# Side-chain preferences of a nanobody modelled against FliT

The target is the flagellar protein FliT from the Telluria group: MLPEQEIRNRLSSLQLAVGHAAQALSAERHLPGELRDYIQKLDRQSDRISEILALRDPRRIVKLIEDMEVLGARARRVCSSGLPLSGQMKSAVNHMHNELVDFKQRLH

The starting binder is a nanobody of 119 residues: EVQLVESGGGVVQPGGSLRLSCAASGFTFSLRSMSWVRQAPGKGPEWVSRILSLGGYTYYADSVKGRFTISRDNSKNTLYLQMNSLRPEDTALYYCARWAGFGGGGGSSSQGTLVTVSS

Folding the sequences together gives this model.
Amino acid sequence: MLPEQEIRNRLSSLQLAVGHAAQALSAERHLPGELRDYIQKLDRQSDRISEILALRDPRRIVKLIEDMEVLGARARRVCSSGLPLSGQMKSAVNHMHNELVDFKQRLH
Amino acid sequence: EVQLVESGGGVVQPGGSLRLSCAASGFTFSLRSMSWVRQAPGKGPEWVSRILSLGGYTYYADSVKGRFTISRDNSKNTLYLQMNSLRPEDTALYYCARWAGFGGGGGSSSQGTLVTVSS
């Protein structure tokens, strides 16, 4: 089980990574609708991170990260599909998903 | 009931500064990411700035980056926008909102606070 401070630090980093991906959406000229949908859903879940942390229930944190990792993996697949997405978008999504995978592994 | 009450607007000359405040109640302020949105006469809403609920990270529209600073004081349930180097194009009704996603104006609207930048 991870210490509470490490969980808080990782959630803060994750919220930042999701924010970068959400900001990158505005720079894309031809954004696939599915990518927008995945990132917007991640952004909504990220907005609830502090609320879930305040409940002090490790199972809710695990569920949140698992759900977010699924969406992150889907977003990453779109970015790897050969569509002409910016390097900024691809980098933001890759970094965000790497954070999710690493945190998920640390929680199990 | 969620309430957001803005203040600090006024008339300033180009190059001037203003500090806007937003007093929040009816929700747990410290747990929400918050934003500023503005609406200039005859235009749709324009997102200005966002501050995350954890870590204090901030984001800005390109048009205000380097000139505006968003901040929050969770102990006072208050959001701030420090606006420096004001330009006539910053003239707008400014309002705060809980962050409700990338693509638009914020959540529930409030009265806002009017900022007018003119010589």

The site is helical. One stretch of the target presents Leu11, Gln15, Leu16, Gly19 and Gln23, while another carries Ser50 and the acidic Asp43, Asp47 and Glu51. Numbering is sequential along each chain and follows no antibody scheme. All structures and binding effects described here come from computation rather than measurement.

## The CDR2 face and its neighbours

The first candidate is L52I/Y59R. Binder Leu52 rests on target Gln15, while binder Tyr59 lies against target Gly19, His20 and Gln23 and hydrogen-bonds to the helix backbone. In silico, the pair should lower affinity relative to the starting design. No reliable pose emerges, so the effect of branching at 52 cannot be separated from that of charge at 59.

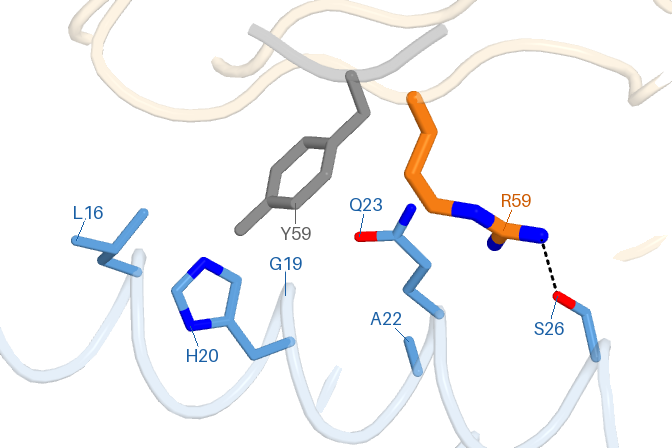
Y59R is shown near target Leu16, Gly19, His20 and Gln23, with the old side chain gray, the new one orange and target residues blue. Throughout, dashed lines are the polar contacts of just the one model drawn; a bond that most other predictions lack is treated as absent in the text.

S53Y/Y57F alters binder Ser53, which hydrogen-bonds to target Gln15 and Ser50, and binder Tyr57, which leans on target Leu16. This variant is predicted to be a weaker binder than the current lead, still the starting design. Its placement is uncertain, but a ring may not fit where the small serine sits.

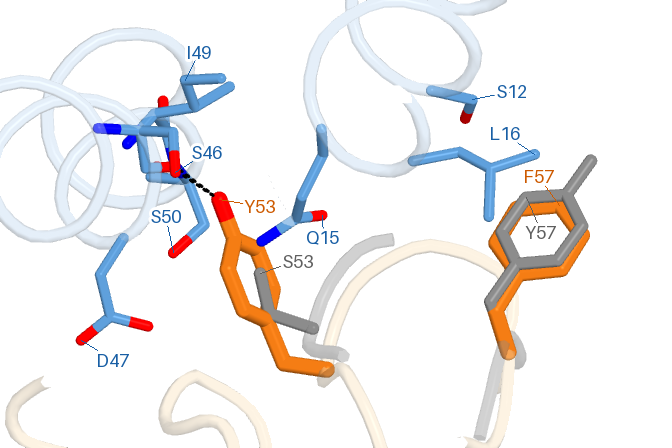
S53Y/Y57F is shown with target Gln15, Leu16 and Ser50.

L52H/Y57F changes the binder residues that touch target Gln15 and Leu16, respectively. As far as predicted binding goes, the pair is detrimental. The complex is too uncertain to show whether the more polar residue at 52 or the missing hydroxyl at 57 is responsible.

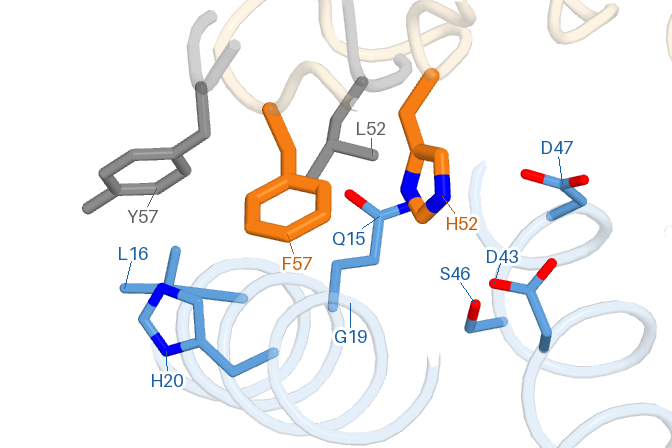
L52H/Y57F appears beside target Gln15, Leu16, Gly19 and His20.

R50D reverses the charge of binder Arg50, which forms a salt bridge with target Asp43. The computed verdict is strongly detrimental. Although no dependable pose results, the likely cause is electrostatic: an attraction is removed and a carboxylate is set beside an acidic surface.

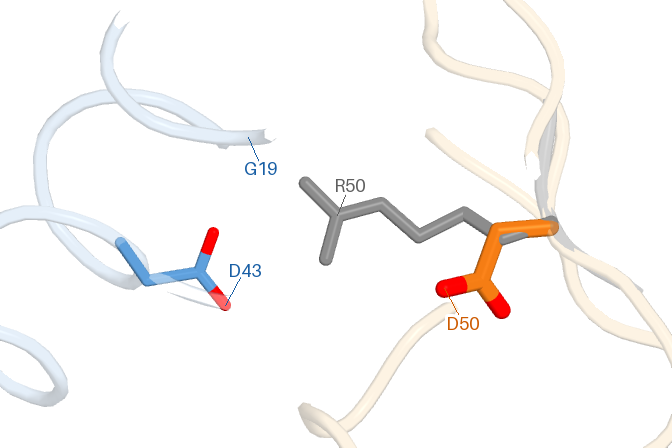
R50D, laid onto the earlier design's pose, is shown with target Gly19 and Asp43.

In S33A/L52M, binder Ser33 hydrogen-bonds to target Asp47 through both side chain and backbone before the edit, and binder Leu52 meets target Gln15. In silico, these edits should reduce affinity. The new contacts are unresolved, and loss of the serine hydroxyl is only one possible cause.

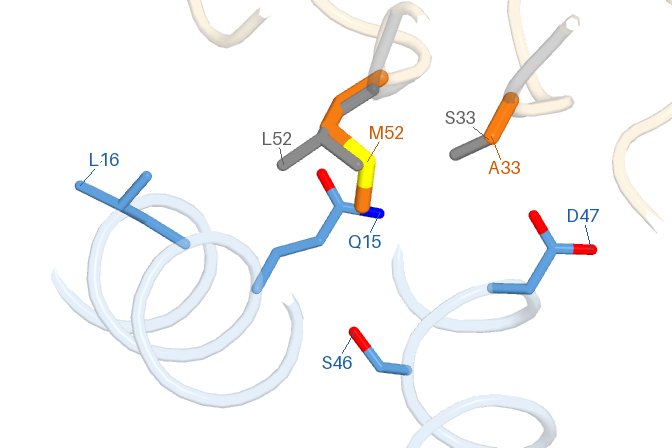
S33A/L52M is superimposed on the earlier pose, near target Gln15, Leu16, Ser46 and Asp47.

S53L replaces only binder Ser53, the hydrogen-bonding partner of target Gln15 and Ser50. The variant is expected to bind more weakly than the current lead. It cannot be placed with confidence, but leucine is larger and has no hydroxyl, which suggests that this position suits a small polar residue.

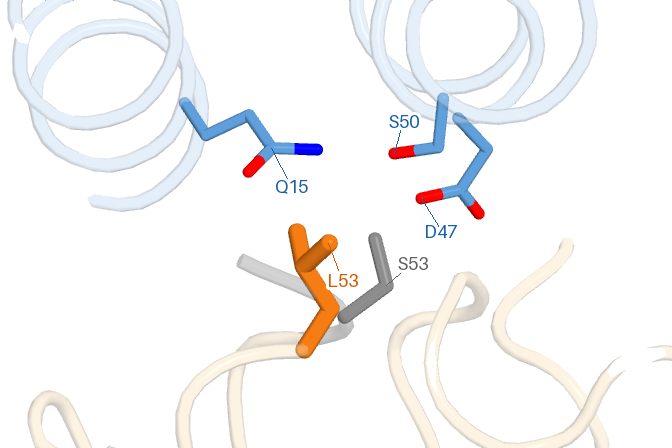
S53L is drawn with target Gln15, Asp47 and Ser50.

## The CDR2 tip and the surrounding loops

G55E/G101S gives side chains to binder Gly55 and Gly101, which only graze target Ser12 and Asp43, respectively. For modelled binding, the pair is beneficial, and it becomes the current lead. Binder Glu55 forms a salt bridge with target Arg8, whereas binder Ser101 has no steady partner. Elsewhere, binder Leu52, Trp99 and Phe102 gain contacts with target Leu16, Asp47 and Gln40, respectively, while binder Tyr59 loses its hydrogen bonds to the target backbone. The new charge pair is the likeliest explanation, although neither edit is tested alone.

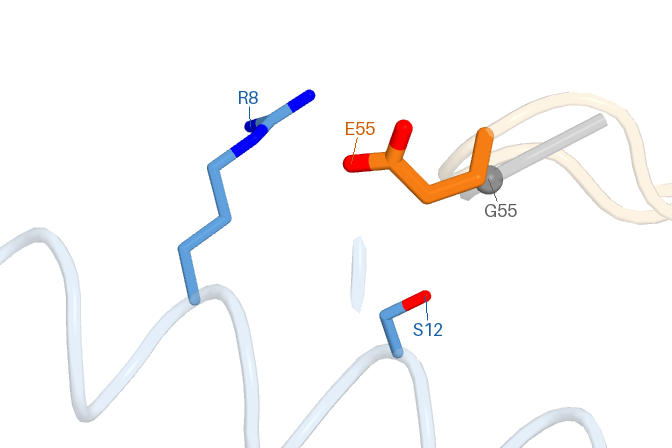
G55E is shown with target Arg8 and Ser12.

L54Y/A100K is made on this new background. Binder Leu54 nestles among target Leu11, Ser12, Gln15 and Ile49, and the backbone of binder Ala100 hydrogen-bonds to target Asp43. On evaluation, the variant is predicted to be strongly detrimental to binding. No trustworthy pose remains. Tyrosine may overfill the leucine's niche, but the lysine could also contribute.

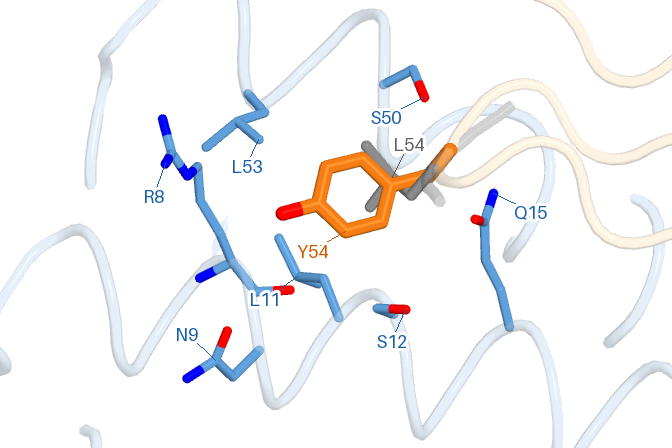
L54Y appears among target Leu11, Ser12, Gln15 and Ser50.

Y59N/R98N replaces binder Tyr59, now resting on target Gly19, and binder Arg98, which just brushes target Asp47. In silico, the combination should lower affinity. With the geometry uncertain, lost ring packing and reduced positive charge near the target's acids are both plausible causes.

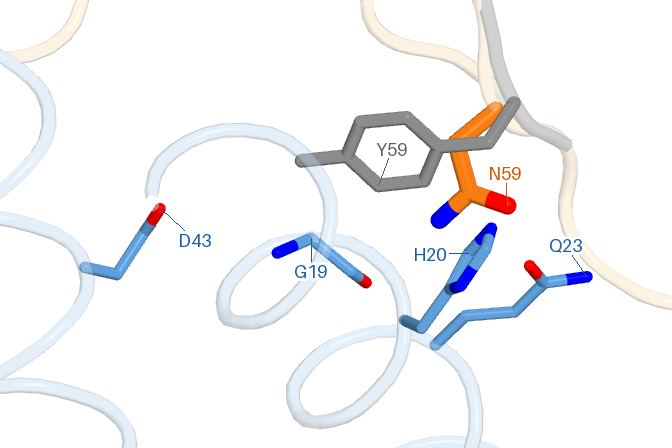
Y59N, overlaid on the earlier pose, is shown with target Gly19, His20 and Gln23.

S53R/L54P changes adjacent binder residues: the serine bonded to target Gln15 and Ser50, and the leucine whose backbone also hydrogen-bonds to that glutamine. This variant is predicted to be a far weaker binder than the current lead. Its pose is unresolved, but proline lacks a backbone amide hydrogen and may distort the loop, while arginine may crowd position 53.

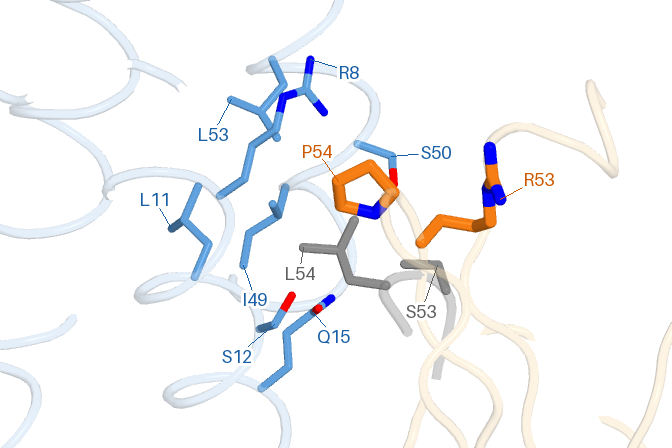
S53R/L54P is drawn with target Leu11, Gln15, Ile49 and Ser50.

S53Y/A100V enlarges the same serine along with binder Ala100, whose backbone bonds to target Asp43. Where predicted binding is concerned, the pair is severely detrimental. No clear arrangement is found. The result again fits a size limit at 53, though a cost from valine cannot be excluded.

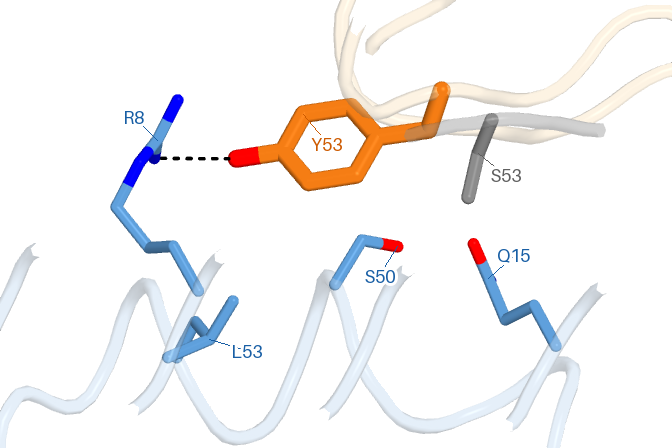
S53Y is shown near target Arg8, Gln15, Ser50 and Leu53.

R32P/E55K alters binder Arg32 and Glu55, which form salt bridges with target Asp47 and Arg8, respectively. The computed verdict is a large loss of binding. New contacts cannot be assigned, but proline cannot pair with the acid and lysine would face a like charge, so either edit could be costly.

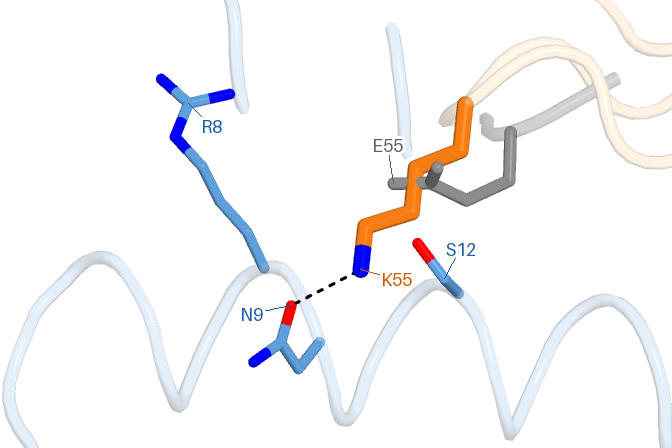
E55K appears with target Arg8, Asn9 and Ser12.

## The target surface around Gly19

Y59N, now alone, removes the binder ring that lies over target Gly19. In silico, this edit should weaken binding. Binder Asn59 hydrogen-bonds to target His20, and the binder backbone gains a bond from Ser33 to target Asp47 while losing one from Phe102 to target Gln40. The new polar contacts apparently do not repay what is given up.

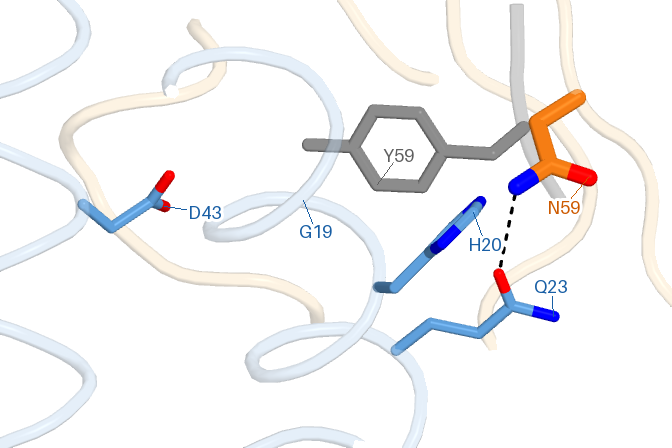
Y59N is shown with target Gly19, His20, Gln23 and Asp43.

L52Y enlarges binder Leu52, which sits against target Gln15 and Leu16. The variant is predicted to be a stronger binder than the current lead and takes its place. Tyr52 keeps those contacts and reaches target Gly19, which binder Tyr59 relinquishes. Binder Arg98 also gains a salt bridge with target Asp47, while binder Tyr60 loses a backbone bond to target Gln23. A ring plausibly covers the flat surface left by a helical glycine, though the indirect changes may matter too.

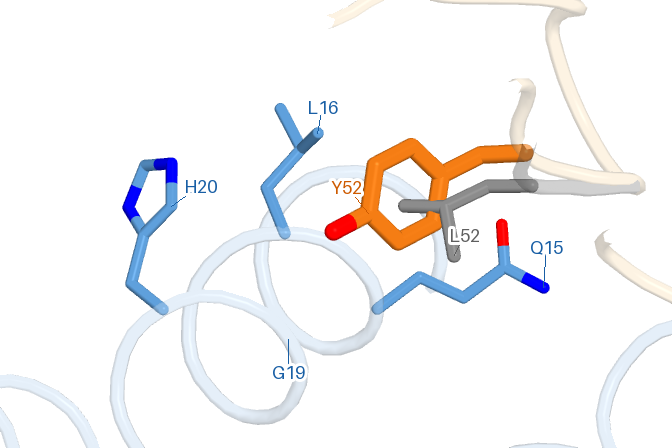
L52Y is drawn beside target Gln15, Leu16, Gly19 and His20.

Y52L/Y59T reverts that tyrosine and shortens binder Tyr59, which now lies against target His20 and Gln23. As far as modelled binding goes, the pair is about neutral, and the current lead stays. Leu52 no longer reaches target Gly19, and Thr59 only skims target Leu16 and Gln23. These reduced contacts do not explain the tie, which cautions against treating either ring as essential.

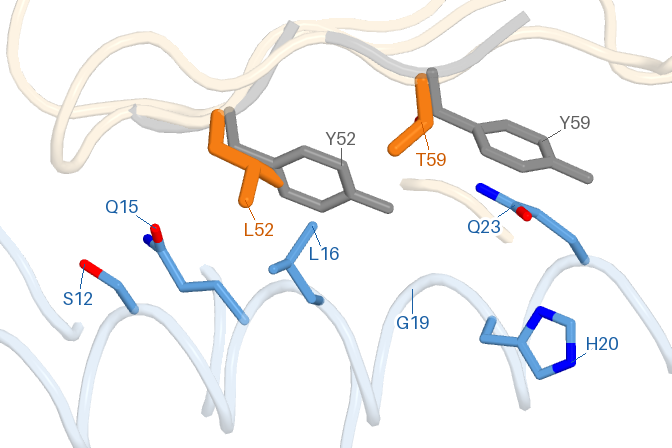
Y52L/Y59T appears with target Gln15, Leu16, Gly19, His20 and Gln23.

## CDR1 and the acidic patch

S33Y/G103S alters binder Ser33, by now only marginally in contact with target Gln15 and Asp47, and binder Gly103, which grazes target Gln40. The computed verdict is beneficial, and both edits pass into the current lead. Tyr33 lies against target Gln15, Ser46 and Asp47, hydrogen-bonds to the side chain and backbone of that serine, and bonds to the aspartate through its own backbone. Ser103 remains peripheral. Binder Arg50 regains its salt bridge to target Asp43, binder Arg32 trades a salt bridge with target Glu51 for packing, and binder Tyr52 leaves target Gly19. Tyr33 probably helps by filling a polar gap, although its effect is not isolated.

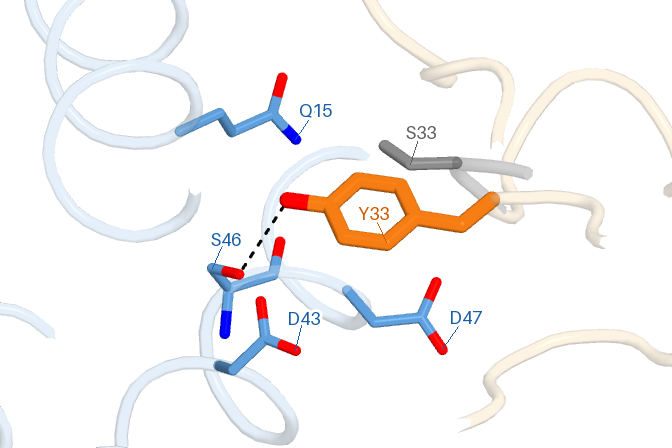
S33Y is shown with target Gln15, Asp43, Ser46 and Asp47.

R32Y/Y33S withdraws that ring and replaces binder Arg32, which pairs with target Asp47 and lies along target Glu51. In silico, these edits should lower affinity sharply. Both new residues make only glancing contact, and binder Trp99 loses its hold on target Asp43. Engagement of the acidic patch seems to loosen beyond the edited loop.

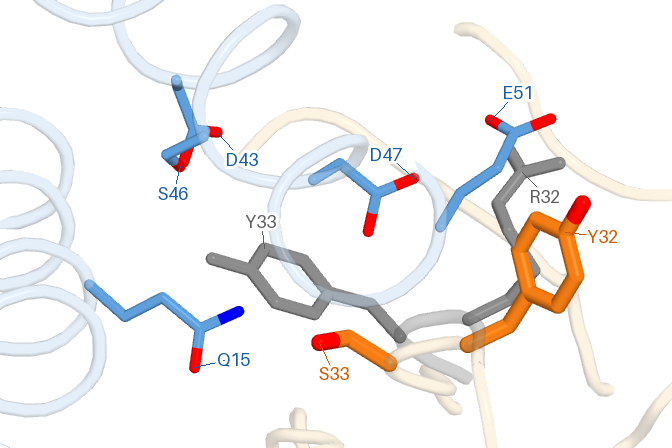
R32Y/Y33S is drawn with target Gln15, Ser46, Asp47 and Glu51.

R32Y alone replaces the same partner of target Asp47 while keeping binder Tyr33. This variant is expected to be a far weaker binder than the current lead. It yields no reliable pose, but the edit at 32 is enough for a large predicted loss, probably because tyrosine cannot supply arginine's positive charge.

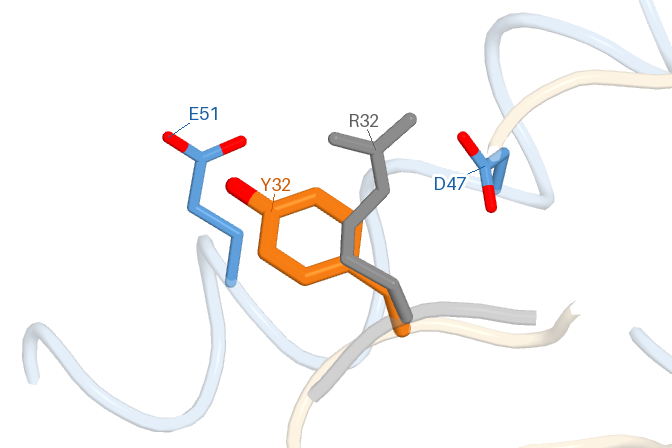
R32Y appears beside target Asp47 and Glu51.

## The interface as a whole

The best design carries S33Y/L52Y/G55E/G101S/G103S. It is predicted to bind far better than the starting nanobody, with moderate confidence in the modelled interface.

Its sequence is: EVQLVESGGGVVQPGGSLRLSCAASGFTFSLRYMSWVRQAPGKGPEWVSRIYSLEGYTYYADSVKGRFTISRDNSKNTLYLQMNSLRPEDTALYYCARWASFSGGGGSSSQGTLVTVSS

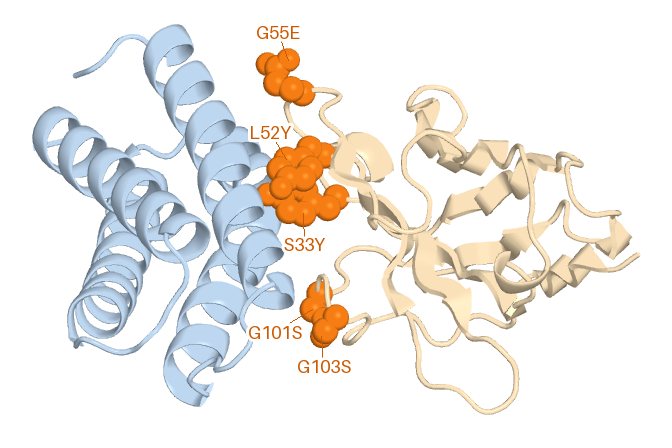
The whole final complex is shown with the target pale blue, the binder pale orange and side chains that differ from the start as orange spheres.

The predictions favor positive charge facing the target's acids. Binder Arg32 pairs with target Asp47 and binder Arg50 with target Asp43, and a single edit at either is very costly. Glutamate at binder position 55 also appears favorable, though it arrives with another edit and its salt bridge to target Arg8 is not among the final contacts.

They also favor tyrosine at binder position 52 and probably at 33, against target Gln15 and Ser46, respectively. A small polar residue suits binder position 53, and leucine is best kept at 54, near target Leu11, although its replacements are tested only in pairs. Binder position 59 fares worse with asparagine but tolerates threonine alongside Leu52. Binder Leu31, Tyr57, Trp99 and Phe102 provide further packing whose individual value is untested.

The changes to avoid, on these predictions, are removal of either arginine's charge, bulk at 53 and, less certainly, proline or a large ring at 54.